The binding site on this CopG family transcriptional regulator from Streptomycetaceae posed a mixed chemical problem. A binder had to cover hydrophobic helical surfaces, satisfy the backbone of an exposed strand and accommodate the charged side chains bordering both.

Target sequence: MNNRKAFAMEQLPPHPDSERYSVTLCPPAVTIVSELTAATGVSKSDVINRAVLLLGFIERERAKGNDLMIRDTEGALERIHII

Starting minibinder, 89 residues: SVMTDKQIESLRKSLIAEGKEMKKQGVSADKAILVVIILAFILFQKMGARITVEVIEFKKKKVRAPVLESENPAVLRMVRSLVREIRKN

Predicted starting complex, target first:
């Protein structure tokens, strides 16, 4: 069990190495980001940052051959992607 | 703040609609599901979910994989709903 490492990103304030981007979100993305901010209380920037960081993490794992799994409440595993 | 049942249901519908739109554009169901789970992860995390990298046994082979889990059954119910609804044709 010592091989378990949790993915975590704490909500962070802006810091000196941050970059600002101007982006146009498509209508479904606008809706989902708005619903997430309303549901969670976090900023739109935080929603986008968390999604980007998780995407990067998942894609790096996929490059190693490690697909995302879901463990149910009884401990059974299911692979999300691919038949 | 505490998320209402209405907010959760509205978000669920929006995520399902996005996954189905991705499928219309030629994205596989499983990839569409992964994308909507990534979009929703901040909600799942607020509800107590986590992703851990661990060695597991899958189909008689040991693999290292990121694993989404939570002790909160509402998270799992939401994930299962997204999977089920986006896999429908």
């Amino acid at each position: 069990m010592n091989n378990r490492k949790a993915f975590a990103m704490e909500q962070l304030p802006p810091h000196p190495d941050s970059e600002r981007y101007s982006v146009t979100l498509c209508p479904p993305a606008v809706t989902i980001v708005s619903e997430l901010t309303a549901a969670t209380g976090v900023s739109k920037s935080d929603v986008i940052n968390r999604a980007v960081l998780l995407l990067g993490f998942i894609e790096r794992e996929r490059a190693k051959g490690n697909d995302l799994m879901i463990r149910d409440t009884e401990g059974a595993l299911e692979r999300i992607h691919i038949i | 703040s505490v998320m209402t049942d209405k907010q959760i249901e509205s978000l669920r519908k929006s995520l399902i609609a996005e996954g189905k739109e991705m499928k219309k554009q030629g994205v596989s169901a499983d990839k569409a599901i992964l994308v909507v789970i990534i979009l929703a992860f901040i909600l799942f995390q607020k509800m107590g979910a986590r992703i851990t990298v661990e060695v597991i046994e899958f189909k008689k082979k040991k693999v290292r994989a990121p694993v989404l889990e939570s002790e909160n059954p509402a998270v799992l119910r939401m994930v299962r709903s997204l999977v089920r609804e986006i896999r429908k044709n």

All structures and binding outcomes described here were computational estimates, and none was measured.

In the starting model, binder helix 1 lay against target I32, E35 and L36, and helix 2 crossed target A51, L54, L55 and I58. Binder strand 2 paired with the backbone of target M69 and R71, while helix 3 formed salt bridges with target D72 and E78. Each design was built on, and compared with, the best-ranked sequence up to that point, termed the reference. Mutations always refer to the binder.

Design 1 carried L76→A, shortening a helix 3 leucine that had rested against target D72. According to the model, the mutation likely enhanced binding. The alanine only grazed target T73, while elsewhere binder D30 gained a hydrogen bond to the backbone of target H81 and binder K31 reached target I82. Removing a bulky nonpolar group beside a carboxylate may have let the binder settle more favorably. This design became the reference.

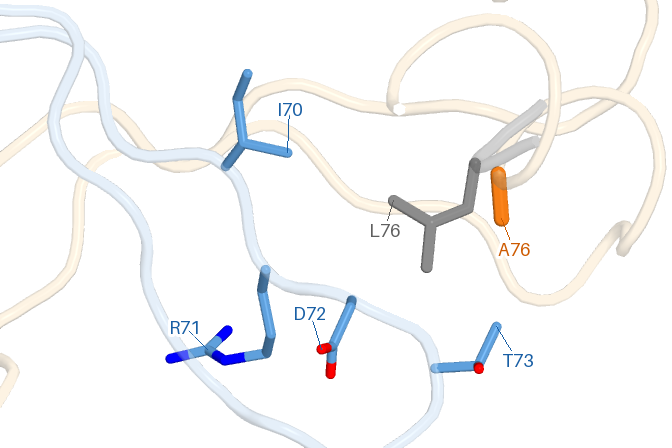
L76→A beside target I70, R71, D72 and T73, with the old side chain in gray, the new one in orange and target residues in blue. In every panel, a dashed line is a polar contact in that particular model; some don't hold up in repeat predictions, and the text doesn't count them.

Design 2 introduced D30→Y in helix 2, where the aspartate had touched target I80 and H81 and hydrogen-bonded to the latter's backbone. Predicted binding with this mutation stayed about level. The tyrosine instead lay against target R62 and hydrogen-bonded to it, and the salt bridge from binder R87 to target E78 disappeared. Gains and losses plausibly cancelled, and D30 was retained.

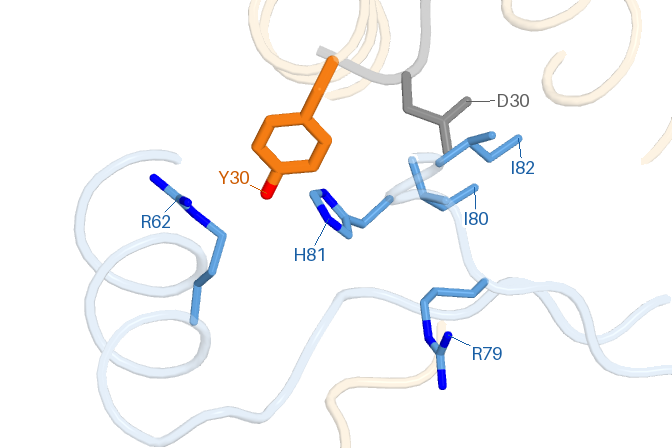
D30→Y with target R62, I80, H81 and I82.

Design 3 made the mutation V67→W in strand 2, at a valine that had leaned on target R71. This variant was predicted to bind far more loosely than the reference. It could not be placed reliably on the target, so its contacts were unknown. An indole may have been too large beside the paired strands, and valine's β-branching, which favors an extended backbone, was also lost. V67 was kept.

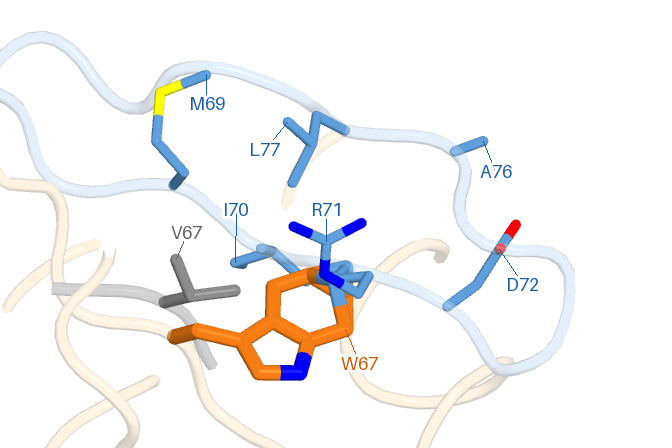
V67→W with target M69, R71, D72 and L77.

Design 4 combined two mutations, T52→S/P66→K. Binder T52, in strand 1, had no persistent target contact. Binder P66, in strand 2, sat among target F57, I58, E61, N66, D67 and L68 and shared a backbone hydrogen bond with target M69. The model indicated that the pair likely diminished binding greatly. No dependable bound arrangement emerged. A charge in the partly hydrophobic pocket around position 66 was a plausible cause, but the two effects were not separated. Neither mutation was carried forward.

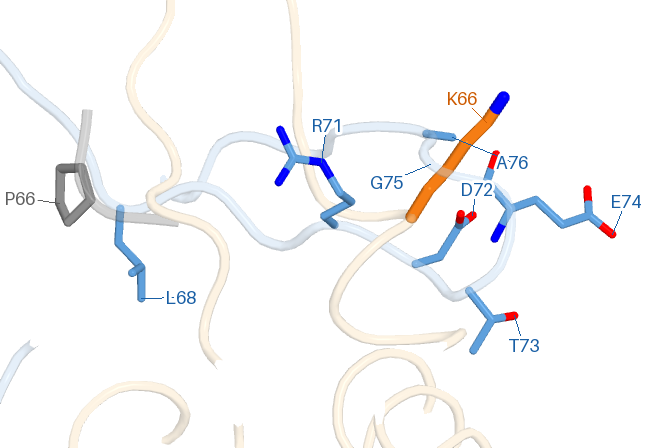
P66→K, overlaid on the reference pose, with target L68, R71, D72 and T73.

In design 5, I38→A trimmed a helix 2 isoleucine that had covered target A51, L54 and L55. Computed binding remained roughly unchanged. The alanine still reached target L54 and L55, and binder V35 and I37 picked up target L55 and L68, respectively. Neighboring side chains appeared to compensate for the lost bulk, even at this central position. The reference kept I38.

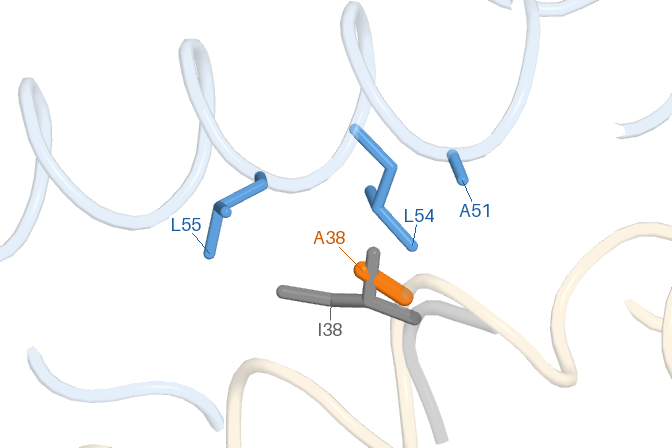
I38→A facing target A51, L54 and L55.

Design 6 placed L11→R in helix 1, where the leucine had contacted target L36. The resulting binder was expected to hold the target much more loosely. The arginine lay against target A39 instead, and the hydrogen bond from binder S10 to target E35 was lost. A charged group probably suited this leucine-to-leucine contact poorly and disturbed the seating of the helix. L11 was retained.

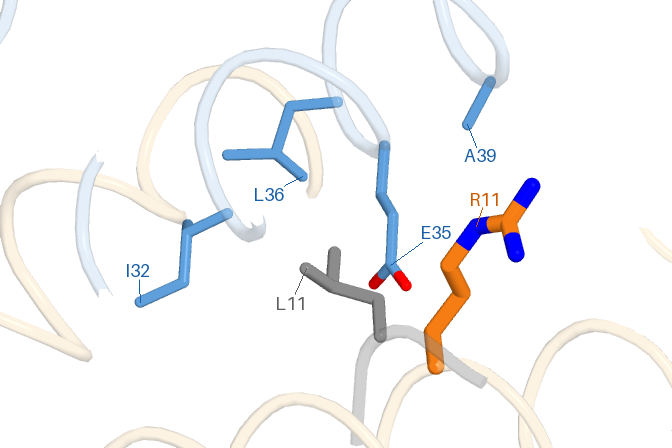
L11→R with target I32, E35, L36 and A39.

Design 7 tested I42→K at a helix 2 position bordered by target V42, D46, V47 and R50. By the model's estimate, the mutation likely weakened binding. The lysine kept contact with target V42 and R50 but brought its positive charge close to that arginine. Repulsion and reduced nonpolar packing offered a reasonable explanation, and the mutation was dropped.

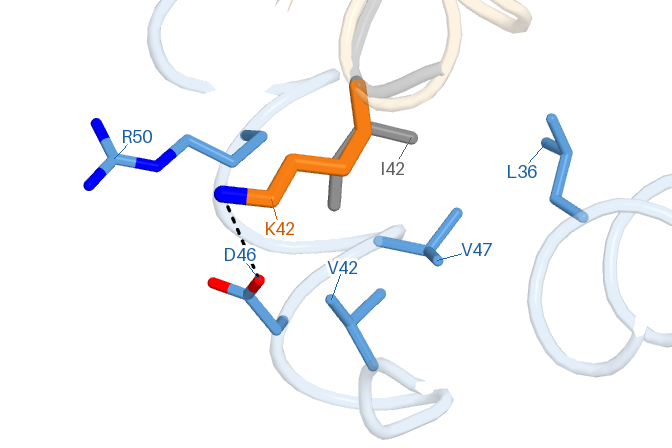
I42→K with target V42, D46, V47 and R50.

Design 8 carried E18→L/P66→I. Binder E18, in helix 1, had touched target P28 and I32, while P66 occupied the pocket between target F57, I58 and E61 and target residues 66 to 68. With both mutations, predicted binding rose. Binder L18 kept the glutamate's partners, presumably matching their nonpolar character better. Binder I66 no longer touched target F57, but it kept the backbone hydrogen bond to target M69 and added one to target D67. Unlike proline, isoleucine has an amide hydrogen to donate, which may have extended the strand pairing. Neither mutation was tested alone, so the gain belonged to the pair, and both entered the reference.

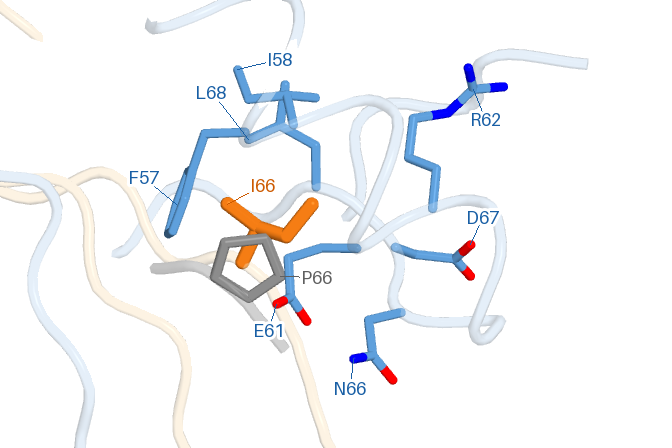
P66→I with target F57, I58, E61, N66, D67 and L68.

Design 9 added a hydroxyl through F58→Y, on a strand 1 ring that had lain over target M69, L77 and R79. This binder was predicted to bind about as tightly as the reference. The tyrosine met the same residues, suggesting that the ring supplied the contact and the hydroxyl added little. F58 stayed.

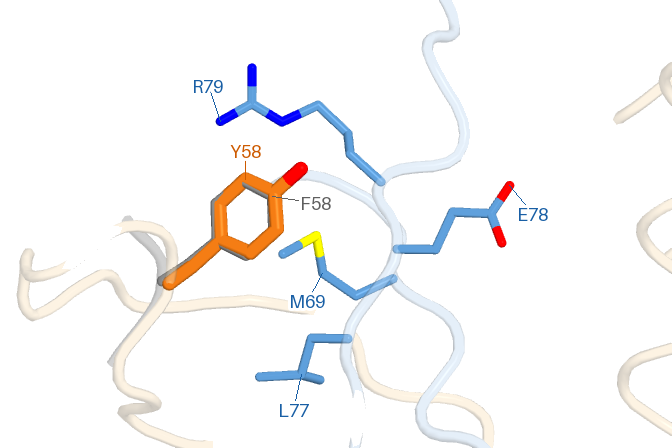
F58→Y with target M69, L77 and R79.

Design 10 introduced R64→H in strand 2, where the arginine had rested on target N66. The model suggested essentially no effect on binding. The histidine merely brushed target N66 and D67, so neither the reach nor the charge of the arginine seemed important here. The reference was unchanged.

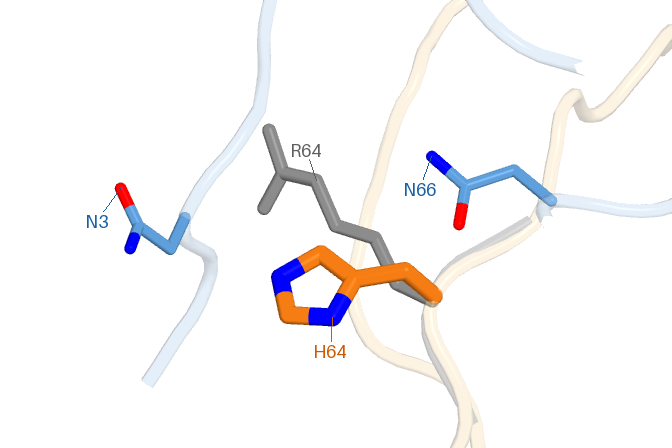
R64→H with target N3 and N66.

In design 11, Q7→L replaced a helix 1 glutamine that had no lasting target contact in the reference. Modelled binding held approximately steady. The leucine also found no consistent partner, and binder M3 lost contact with target A39. Added hydrophobicity apparently offered nothing without a surface to pack against, and the mutation was not adopted.

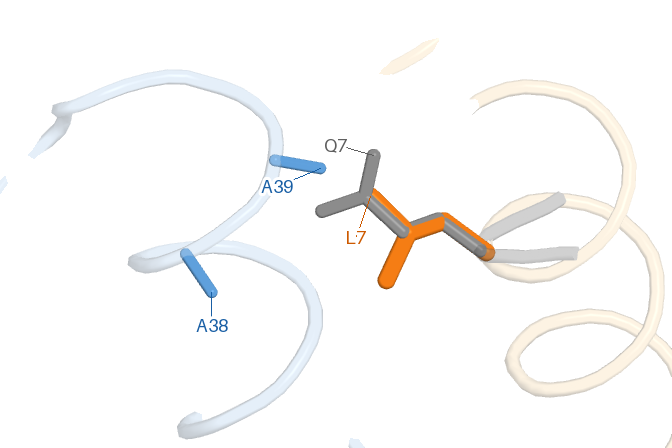
Q7→L near target A38 and A39.

Design 12 made the mutation S70→F at a loop serine that had only skimmed target R71 and T73. The variant was computed to bind more loosely than the reference. The phenylalanine touched the same residues just as lightly, so local contacts did not explain the result. Farther away, binder S10 and L11 lost their contacts with target E35 and L36, which could reflect a shift of the whole binder. S70 was kept.

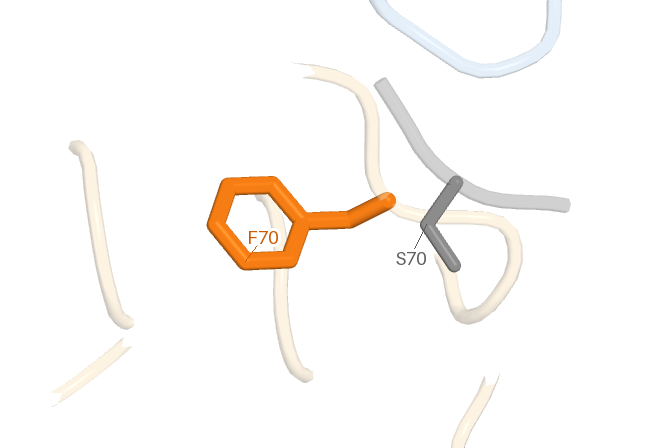
S70→F on the binder, with no target residue near enough to be drawn.

Design 13 enlarged a helix 2 side chain with L34→W, where the leucine had contacted target I58 and I82. According to the model, this likely diminished binding. The tryptophan retained those partners and also reached target R62 and L68. However, binder D30 exchanged its hydrogen bond to the backbone of target I83 for a salt bridge with target R62, and binder I37 left target I80. The larger ring may have displaced the target's C-terminal segment at a cost exceeding any gain. L34 was retained.

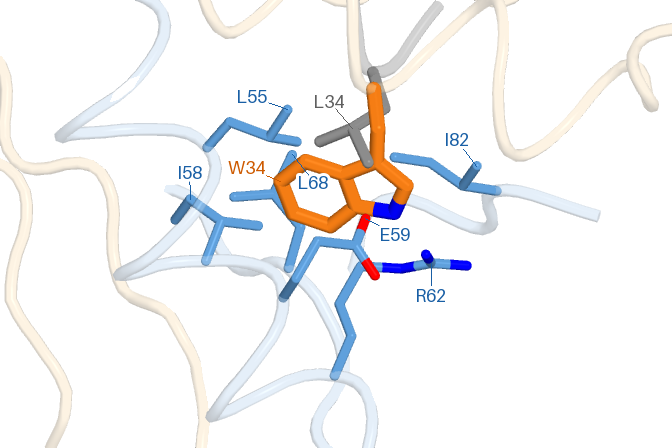
L34→W with target I58, R62, L68 and I82.

Design 14 carried I66→Y. The isoleucine had packed against target I58, E61, N66, D67 and L68, with backbone hydrogen bonds to target D67 and M69. Given this mutation, predicted binding dropped. The tyrosine preserved all those interactions and also touched target F57 and R62, while binder I37 lost target I80. The contacts alone gave no clear cause, although the pocket may have accommodated a compact aliphatic group better than a long ring with a polar tip. I66 remained.

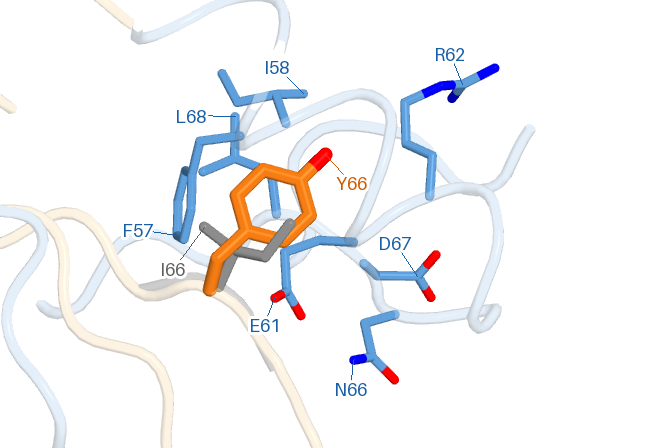
I66→Y with target F57, I58, E61, R62 and L68.

Design 15 introduced V75→F in helix 3, at a valine with no stable target contact. This binder was predicted to bind more tightly than the reference. The phenylalanine likewise made no steady contact, so direct packing did not account for the gain. In helix 2, binder L34 reached target E59, and binder I42 moved from target L36 and V47 to target A51 and L54. The ring may have acted indirectly by altering packing within the binder. The design became the reference.

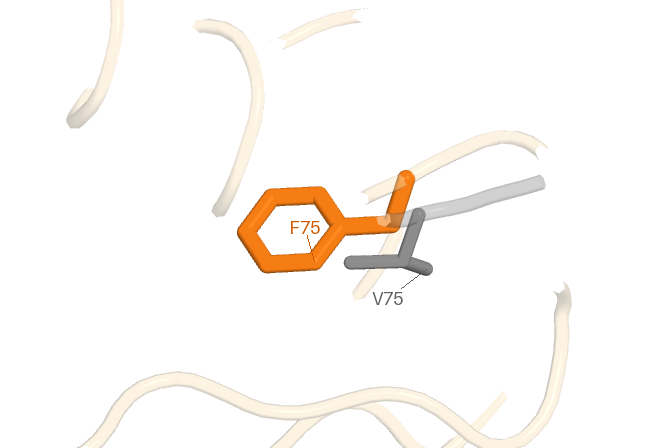
V75→F on the binder, with no target residue within drawing distance.

Design 16 tested S14→N in helix 1, where the serine had touched target I32 and hydrogen-bonded to target E35. The model indicated that binding was likely unaffected. The asparagine kept both interactions and also reached target T31. Either small polar side chain seemed able to serve the carboxylate, and S14 was left in place.

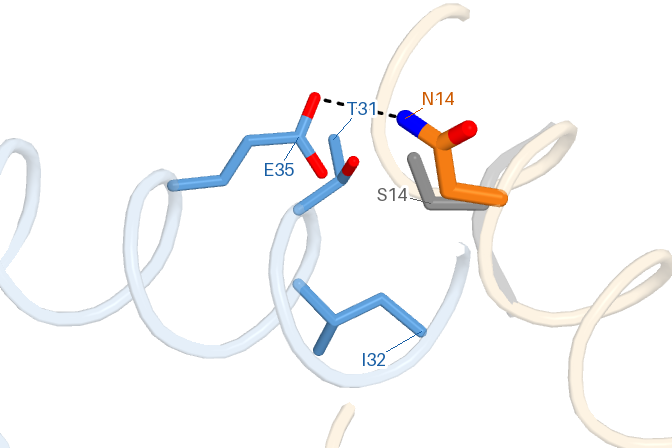
S14→N with target T31, I32 and E35.

In design 17, E69→W replaced a strand 2 glutamate that had lain along target R71 and formed a salt bridge with it. Computed binding stayed about level. The tryptophan remained against that arginine without the ion pair. Aromatic rings can interact favorably with guanidinium groups, which may have offset the loss. The mutation was not carried forward.

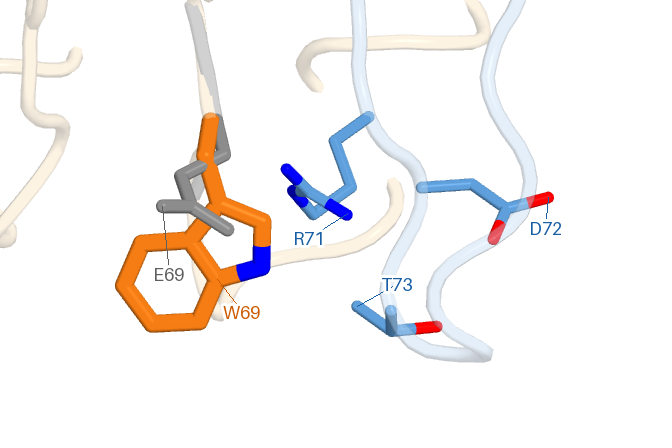
E69→W with target R71, D72 and T73.

Design 18 placed F41→R in helix 2, where the phenylalanine had covered target L54. The variant was expected to bind more loosely than the reference. The arginine scarcely reached target L54, and binder L11 and L39 both lost contact with target L36. Binder strand 1 gained backbone hydrogen bonds to target K5 and F7, but these apparently did not repay the lost hydrophobic packing. F41 was kept.

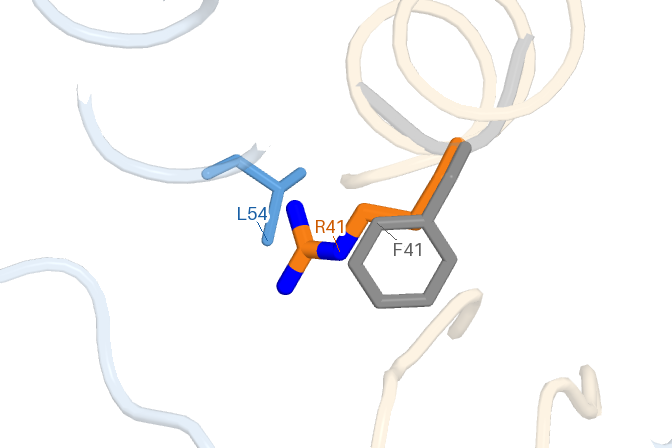
F41→R beside target L54.

Design 19 introduced E69→Y at the glutamate paired with target R71. From the model's assessment, the mutation likely made little difference to binding. The tyrosine gave up the salt bridge and lay against target R71 and D72. As with tryptophan, aromatic packing seemed an even trade for charge pairing, and E69 was retained.

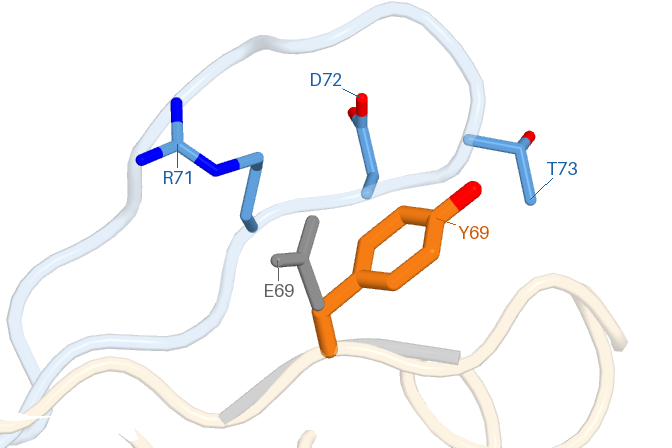
E69→Y with target R71, D72 and T73.

The best-ranked sequence overall was design 15, which carried E18→L/P66→I/V75→F/L76→A. It was predicted to bind far better than the starting design, and its interface was modelled with confidence.

Final sequence: SVMTDKQIESLRKSLIALGKEMKKQGVSADKAILVVIILAFILFQKMGARITVEVIEFKKKKVRAIVLESENPAFARMVRSLVREIRKN

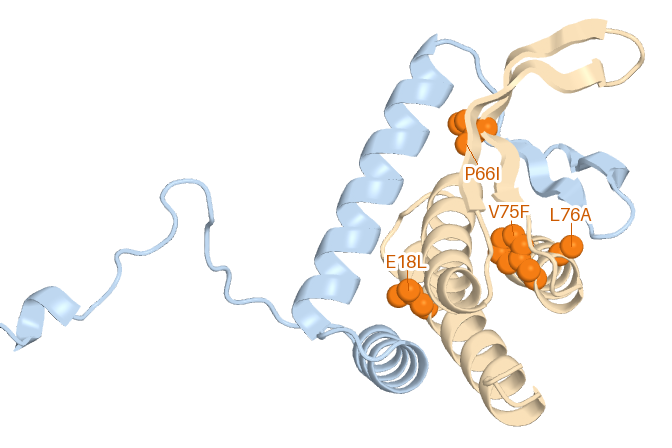
The final complex, with the target in pale blue, the binder in pale orange and side chains that differ from the start as orange spheres.

Taken together, the predictions favored a binder that combined nonpolar helical packing with backbone pairing along target D67, M69 and R71. On the helical side, they favored binder L11 against target I32 and L36, binder F41 and I42 around target L54, and leucine over tryptophan at binder position 34. Along the strand, they favored compact β-branched residues at binder positions 66 and 67, although isoleucine's advantage over proline was seen only together with leucine at position 18. In binder helix 3, they preferred a small residue at 76 and phenylalanine at 75, the latter probably for indirect reasons.

Other binder positions were more permissive in the models. Position 14 accepted either small hydrogen-bonding residue, 58 either ring, and 69 an acidic or aromatic partner for target R71, while the changes at 7, 30, 38 and 64 mattered little. The predictions disfavored positive charge at binder positions 11, 41 and 42, and possibly 66, as well as the bulky aromatic residues tried at 34, 66, 67 and 70, even where the larger side chain touched more of the target.